# Designing a minibinder for ribosomal protein uS19

The target is small ribosomal subunit protein uS19 from Macrococcus.

Target sequence: MLEMPICATDMCIYQSPEVEGKTQIYSFCGEVRIIDERAEKLLDQTLIFFGSNIKTRRQSAKVLTRHMHHLPIIIEPSIEWMYYPIHQSKTHFQLFIQHQMIYHFEGKKDQTRIFFINNMELVVPQNINFIHKQHQKALLLADLQSKIIKRQLHLSNYR

Starting binder: MKFEYESRYSKDDGMATFEFFAKDKKGKIYRRLYFGKFTEKEAEKQFEKEEKEFLEYFKEVLK

In silico complex, binder last:
């Protein structure tokens, strides 16, 4: 039986440029898992368990939010399990974070410090406006998806 | 005061990565992951600065 490579308590997914095709997954408990596979493939493999794939999730995000680039990827909307990119320079270096696991952002010059709800901090060479934009895309997608689900739930209750 | 500490530095094509890890006596993990665009000399200097700041923070927590 296939094992799900990413779980809902994983906060940060980092694909290293130094070791092509290796991904480090940082969990809420502080553990780090190293998996010999590309980050997007791991996300895609996880989505199989939810009857979906990255292409479908990105297309849905594009339609709902009307954004074209750097889209957040929902794994399971009922628990707001999703990741958004904060760095994607090619297939080698990718960095995804889960919006639910973030407590605070702090901006300096050309970098942002991201505080996770545990004792993990992440500093990236991206200005805070870019990070806020990515975070706002994730919040927007979650909200829009929730409204669709609530609408169908209300309709189903009218038998 | 005794605690687990690890640090890691790597650099690839203009991107430096620092990883700092500490674990206190109760097993609580403190981690900082740092990505920066630096030259080799700049990266070494920044690593020393960030390591010092991380250790000072962690020592304060250990009181």
């Amino acid at each position: 039986m296939l094992e799900m490579p990413i779980c809902a308590t994983d906060m940060c997914i980092y694909q290293s440029p130094e070791v092509e095709g290796k991904t480090q997954i940082y969990s809420f408990c502080g553990e780090v898992r190293i998996i010999d596979e590309r980050a997007e493939k791991l996300l895609d493999q996880t989505l199989i368990f939810f009857g979906s794939n990255i292409k479908t999730r990105r297309q849905s995000a594009k339609v709902l939010t009307r954004h074209m680039h750097h889209l957040p990827i929902i794994i399971e909307p009922s628990i707001e399990w999703m990741y958004y990119p904060i760095h994607q320079s090619k297939t080698h270096f990718q960095l995804f974070i889960q919006h639910q696991m973030i407590y605070h952002f702090e901006g300096k010059k050309d970098q942002t410090r991201i505080f996770f709800i545990n004792n993990m901090e992440l500093v990236v060479p991206q200005n805070i406006n870019f990070i806020h934009k990515q975070h706002q895309k994730a919040l927007l997608l979650a909200d829009l998806q929730s409204k669709i689900i609530k609408r169908q739930l209300h309709l189903s209750n009218y038998r | 005061m005794k605690f687990e500490y690890e640090s890691r530095y790597s650099k690839d094509d203009g991107m430096a990565t620092f990883e700092f890890f500490a674990k206190d006596k109760k097993g609580k993990i403190y981690r900082r992951l740092y990505f920066g665009k630096f030259t080799e000399k700049e990266a070494e200097k920044q690593f020393e600065k960030e390591e010092k700041e991380f250790l000072e923070y962690f020592k304060e927590v250990l009181k």

Every complex described here is a computed model, so each binding outcome is a prediction rather than a measurement.

## Design 1: K28M, I29G, L33W, F35M

Q: How do these mutations in the binder's third strand compare with the starting baseline?

A: Predicted binding is much weaker, so the baseline stays. Trp33 keeps the contacts of Leu33 and adds target Cys12, Tyr14 and Leu95, but Met35 loses the packing Phe35 had against target Phe93 and Leu122. Gly29 trades contact with target Gly30 for a backbone hydrogen bond to Asn119. The bulky tryptophan may disturb its neighbours, though no mutation is tested alone.

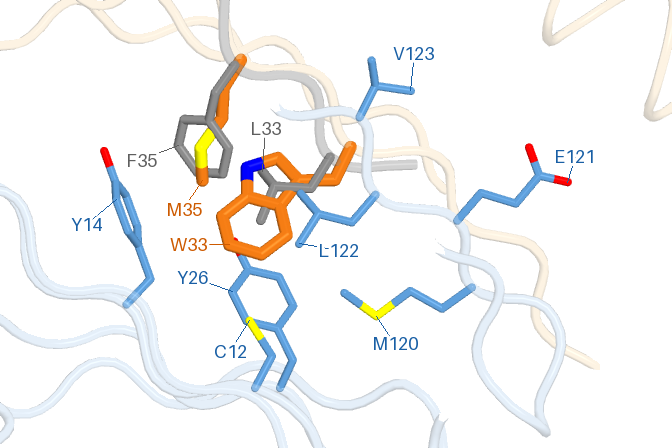
L33W and F35M near target Tyr14, Tyr26 and Leu122, with old side chains gray, new ones orange and target residues blue. In every panel, a dashed line is a polar contact in that particular model; the text counts only contacts that most of the models share.

## Design 2: D12L, E19F, K28V, L33K

Q: What happens when three charged binder residues become hydrophobic and Leu33 becomes charged?

A: The design scores far below the baseline and is dropped. No reliable binding arrangement emerges. Phenylalanine cannot reproduce the hydrogen bond from Glu19 to target Tyr26, and lysine probably suits the greasy patch of target Tyr26, Met120 and Leu122 poorly.

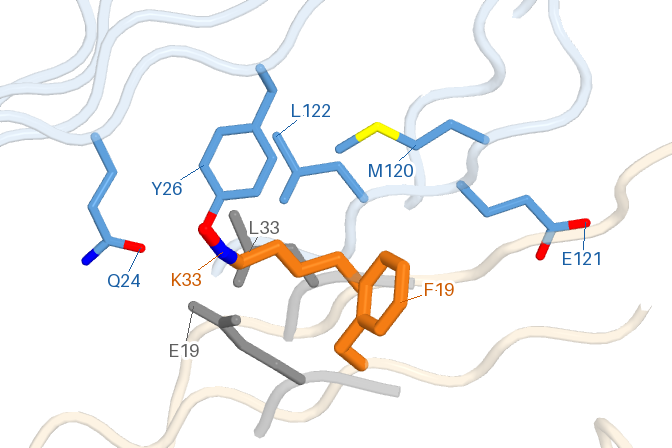
L33K and E19F beside target Gln24, Tyr26, Met120 and Leu122.

## Design 3: D12A, R31E

Q: What follows from shortening a binder loop residue and reversing a charge in strand three?

A: The pair is predicted to diminish binding sharply and is discarded. The model cannot place the binder confidently. In the baseline, Arg31 lies along target Tyr26, Val32 and Met120 and hydrogen-bonds to the Gly30 backbone. Glutamate is shorter and cannot donate that bond, a plausible cause, although Asp12 also changes.

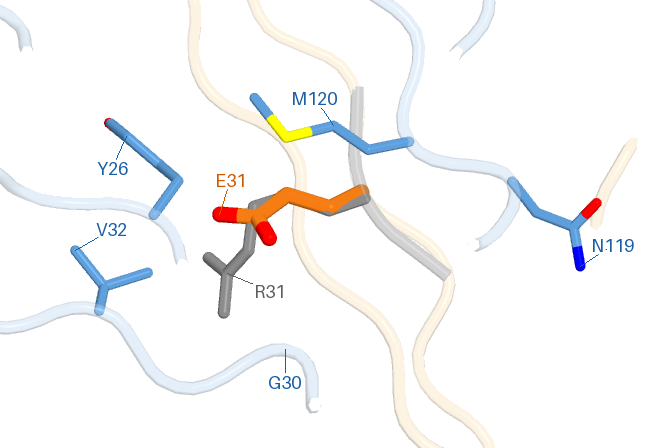
R31E among target Tyr26, Gly30, Val32 and Met120.

## Design 4: D12Y, R31N, L33Y, Y34M

Q: How does the binder fare with one loop mutation and three in strand three?

A: It scores far below the baseline, which stands. The docking is uncertain, so explanations rest on the old contacts. Asparagine lacks the reach of Arg31, tyrosine adds bulk and a hydroxyl where Leu33 meets target Leu122, and methionine gives up the hydrogen bond from Tyr34 to target Gln111.

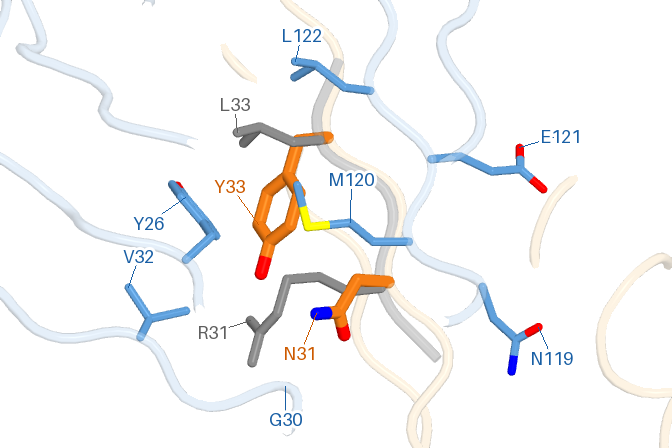
L33Y and R31N near target Tyr26, Val32, Met120 and Leu122.

## Design 5: D13T, V61A

Q: What do mutations in a binder loop and in its helix do?

A: Predicted binding is stronger, and this becomes the baseline. Neither position touches the target consistently, before or after. Elsewhere, binder Arg8 gains a hydrogen bond to target Tyr14, while binder Asp12 leaves target Pro17 and Glu18. The contacts do not clearly explain the gain.

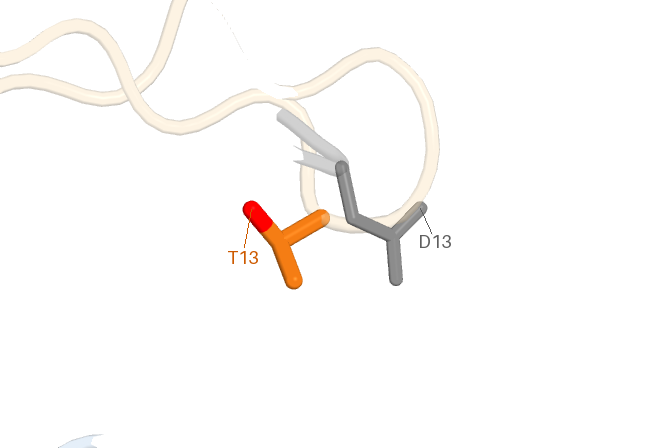
D13T, with no target residue close enough to be drawn.

## Design 6: R8I, R31Y, L33Y

Q: What happens with isoleucine in the binder's first strand and two tyrosines in its third?

A: Predicted binding is far weaker, and the baseline is unchanged. The binder finds no dependable placement. Isoleucine cannot keep the hydrogen bond from Arg8 to target Tyr14, and rigid rings at 31 and 33 may crowd the area around target Tyr26.

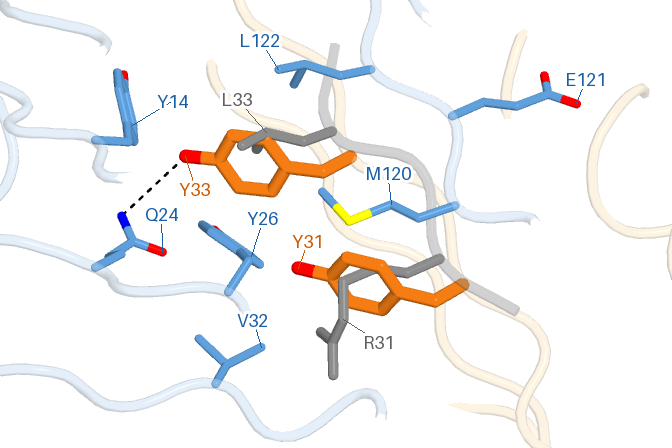
R31Y and L33Y near target Tyr14, Tyr26 and Leu122.

## Design 7: E19D, K63Q

Q: What comes of shortening an acid in binder strand two and changing the last residue?

A: The design scores below the baseline and is set aside. Glu19 packs against target Tyr26 and hydrogen-bonds to it, whereas Asp19, one carbon shorter, only grazes it. Position 63 has no lasting target contact either way, so lost reach at 19 is the likelier cause.

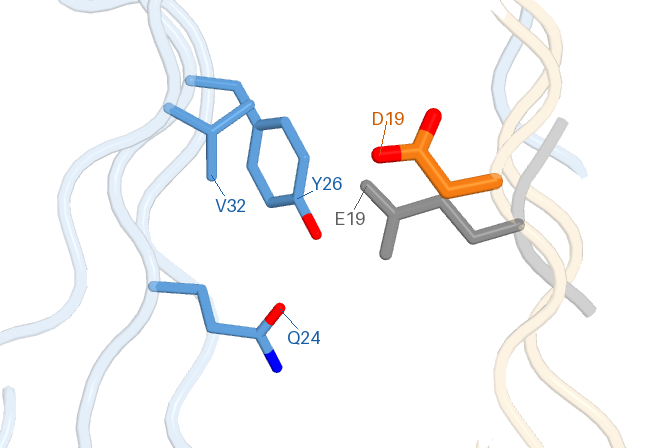
E19D beside target Gln24, Tyr26 and Val32.

## Design 8: E19H, L33M, K37G, Y57M

Q: How do mutations spread across two binder strands and the helix compare?

A: They are predicted to diminish binding greatly and are not kept. The binder docks differently. His19 loses hold of target Tyr26, and Met33 contacts only target Glu121, without the backbone bonds Leu33 made to Glu121 and Val123. Gly37 bonds through its backbone to target Tyr14, which apparently cannot offset the lost strand pairing.

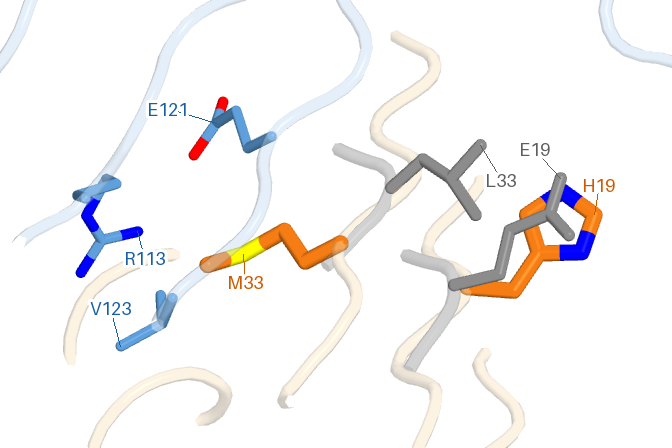
L33M and E19H with target Arg113, Glu121 and Val123, the old binder superimposed on the new pose.

## Design 9: K23I, G36M, K37R

Q: What results from changing binder Lys23 and two late residues of strand three?

A: The result scores far below the baseline, which remains. No trustworthy complex is obtained. In the baseline, Lys23 has no regular target contact, Gly36 skims target Pro125 and Lys37 rests against it. A methionine side chain may not fit where glycine had none.

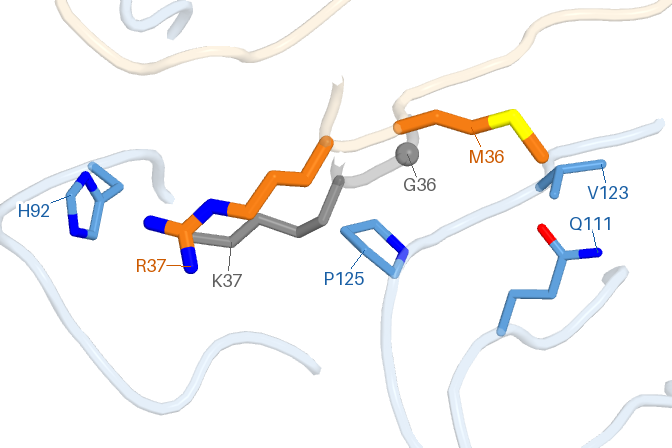
K37R and G36M near target His92, Gln111, Val123 and Pro125.

## Design 10: M15V, K28R, F35V

Q: What do valines in binder strands two and three do alongside arginine at 28?

A: They are predicted to boost binding, and all three mutations enter the baseline. Val15 keeps target Phe93 and exchanges Pro125 for Pro17 and His92. Val35 keeps target Tyr14 and Phe93, releases Leu95, Leu122 and Val124, and gains Pro125. Arg28 makes no persistent contact.

Binder Ser10 and Thr13 now also meet target Pro17. Compact, strand-favoring valines may let the sheet settle closer, though their separate contributions are unknown.

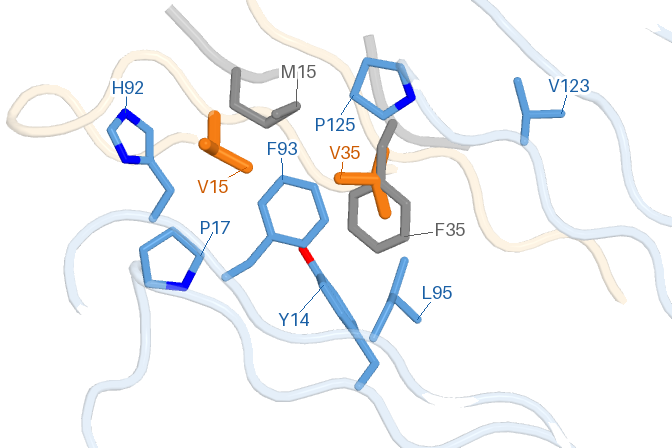
F35V and M15V among target Tyr14, Pro17, His92, Phe93 and Pro125.

## Design 11: R31D, L33V

Q: What is the effect of two shorter side chains in binder strand three?

A: Predicted binding is much weaker, so the baseline holds. Asp31 retains only backbone bonding to target Glu121, losing arginine's contacts with Tyr26, Gly30, Val32, Asn119 and Met120. Val33 still pairs with the target strand and packs against Tyr26 and Leu122, which points to position 31 as the larger loss.

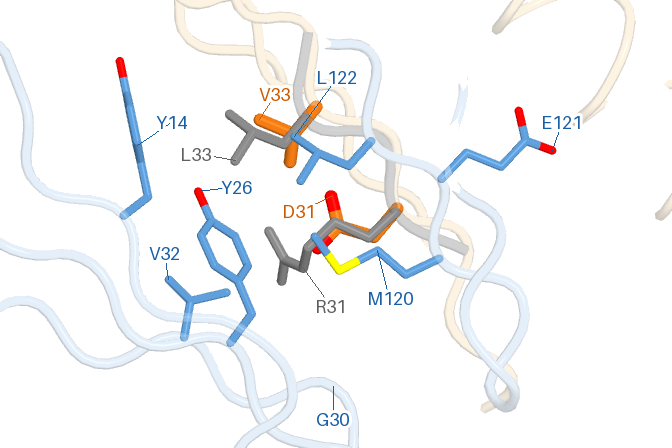
L33V and R31D near target Tyr26, Val32, Met120 and Leu122.

## Design 12: E19R, R28H, I29A, V35S

Q: How does a charge reversal at binder position 19 fare with three mutations in strand three?

A: This combination scores far below the baseline and is dropped. Its placement on the target is unresolved. Small, polar serine probably replaces Val35 poorly against target Tyr14, Phe93 and Pro125, and the Glu19 partnership with target Tyr26 is disturbed too.

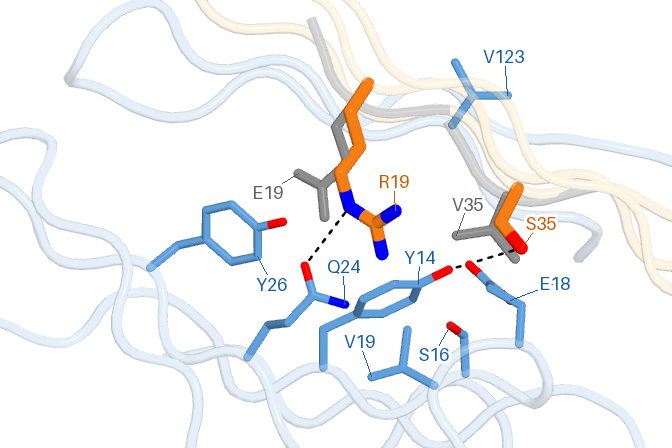
V35S and E19R near target Tyr14, Gln24, Tyr26 and Val123.

## Design 13: Y9W, R31V, R32K

Q: What happens when both arginines in the middle of binder strand three change along with Tyr9?

A: Predicted binding becomes far weaker, and the baseline stays. The binder slips: position 31 now pairs with target Glu121 and Val123 instead of Asn119 and Glu121. Lys32 touches target Val123 without the salt bridge Arg32 made to Glu121, and Trp9 makes no stable contact. The arginines may help hold the strands in register.

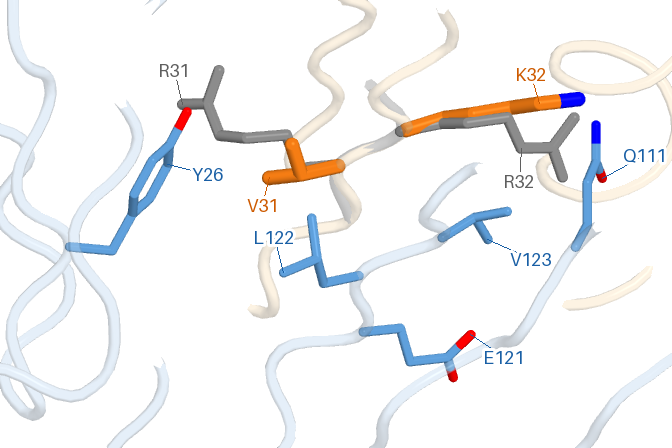
R31V and R32K with target Tyr26, Glu121 and Val123, the old binder superimposed on the new pose.

## Design 14: K23I, V35I

Q: What do isoleucines in binder strands two and three change?

A: The design scores about level with the baseline, which is retained. Ile35 reproduces valine's packing against target Tyr14, Phe93 and Pro125, so either branched side chain seems to fit. Ile23 stays off the target. Its apparent harmlessness suggests that G36M or K37R drove the loss in design 9.

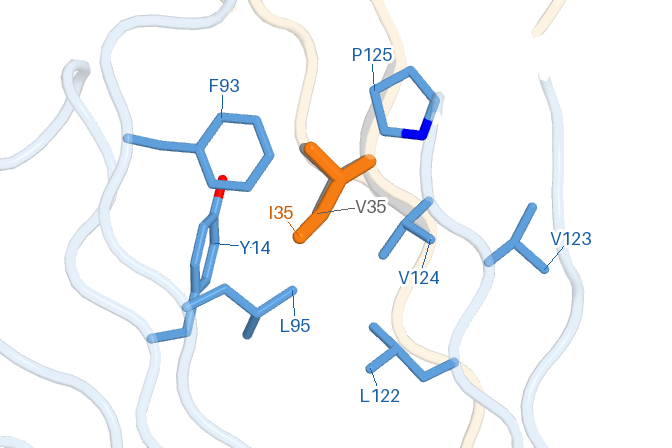
V35I among target Tyr14, Phe93, Val123 and Pro125.

## Design 15: E19R, R32I, L33M

Q: What if the binder gains an arginine at 19, loses one at 32 and takes methionine at 33?

A: These mutations are predicted to diminish binding greatly and are discarded. Arg19 still lies against target Tyr26 but hydrogen-bonds to Gln24 instead. Ile32 touches target Glu121 but cannot form a salt bridge. Met33 preserves leucine's contacts, so the altered polar interactions are the likelier cause.

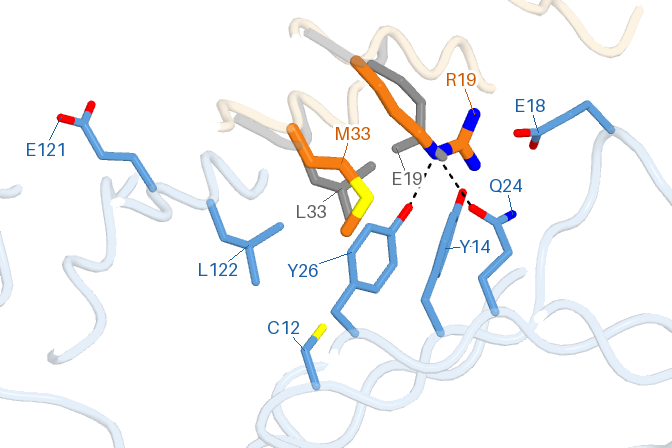
L33M and E19R near target Tyr14, Gln24, Tyr26 and Leu122.

## Design 16: R28K, Y34H, E50S, Y57R

Q: How do two mutations in binder strand three combine with two in the helix?

A: Predicted binding is stronger, and all four join the baseline. Where Tyr57 only brushed target Glu121, Arg57 forms a salt bridge with it and packs against Phe115, despite the nearby positive Arg113. Binder Phe58 also reaches target Asn119.

His34 keeps target Val123 but loses the hydrogen bond to Gln111, while Lys28 and Ser50 make little or no contact. The helix's new grip plausibly explains the gain, though Y57R is not tested alone.

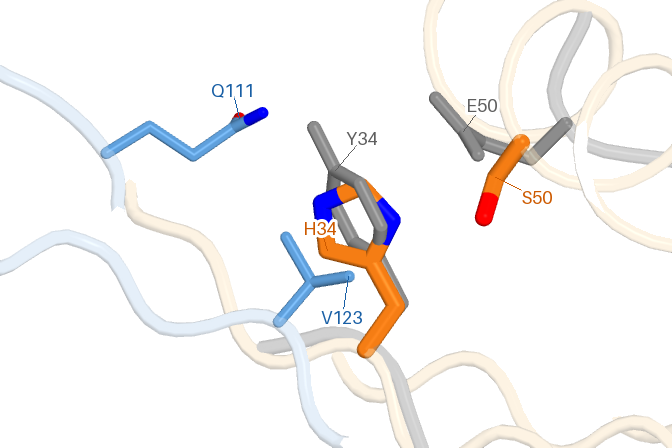
Y34H and E50S, with target Gln111 and Val123.

## Design 17: S10D, K28E

Q: What do new acids in binder strands one and three do?

A: Predicted binding is essentially unchanged, so the baseline stays. Asp10 meets target Pro17 as serine did, and Glu28 hydrogen-bonds to target Asn119, which lysine only grazed. Binder Thr13 loses target Pro17 and binder Thr17 loses its bond to target Glu18, so gains and losses may cancel.

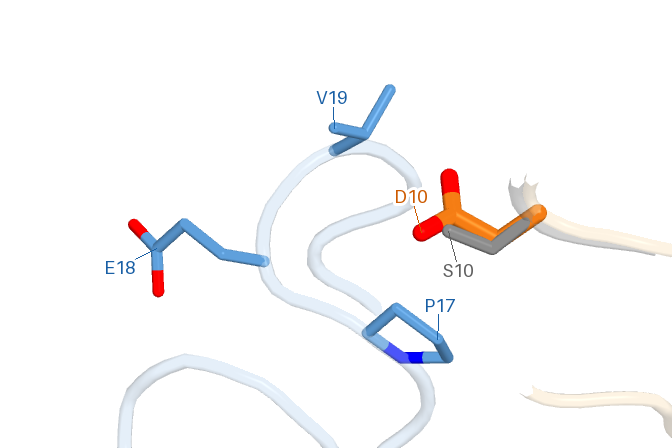
S10D beside target Pro17, Glu18 and Val19.

## What the target wants from a binder

Design 16 is the best overall, with a confidently modelled interface and predicted binding far stronger than at the start. It carries D13T, M15V, Y34H, F35V, E50S, Y57R and V61A.

Final binder: MKFEYESRYSKDTGVATFEFFAKDKKGKIYRRLHVGKFTEKEAEKQFEKSEKEFLERFKEALK

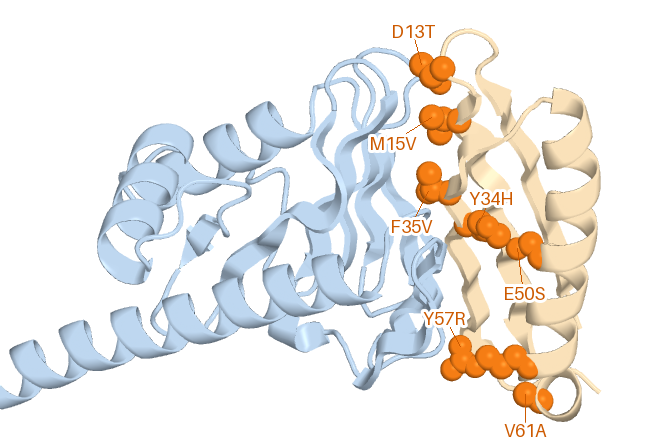
The final complex, with the target pale blue, the binder pale orange and side chains that differ from the start as orange spheres.

The predictions favor a binder strand whose positions 31, 33 and 35 pair with the target backbone at Asn119, Glu121 and Val123. They favor long, hydrogen-bonding arginine at 31 and leucine at 33, both against target Tyr26, and valine or isoleucine at 35 against target Tyr14 and Phe93.

Around this core, the models favor binder Glu19 reaching target Gln24 and Tyr26, a compact Val15 by target Pro17, His92 and Phe93, and arginines at 32 and 57 pairing with target Glu121. Binder positions 10, 23 and 28 appear more tolerant.

The predictions argue against shortening Glu19 or reversing its charge, replacing Arg31 or Arg32, putting aromatic or charged residues at 33, and placing serine at 35 or bulk at 36. Each of these was tested alongside other mutations, so the individual preferences remain inferences.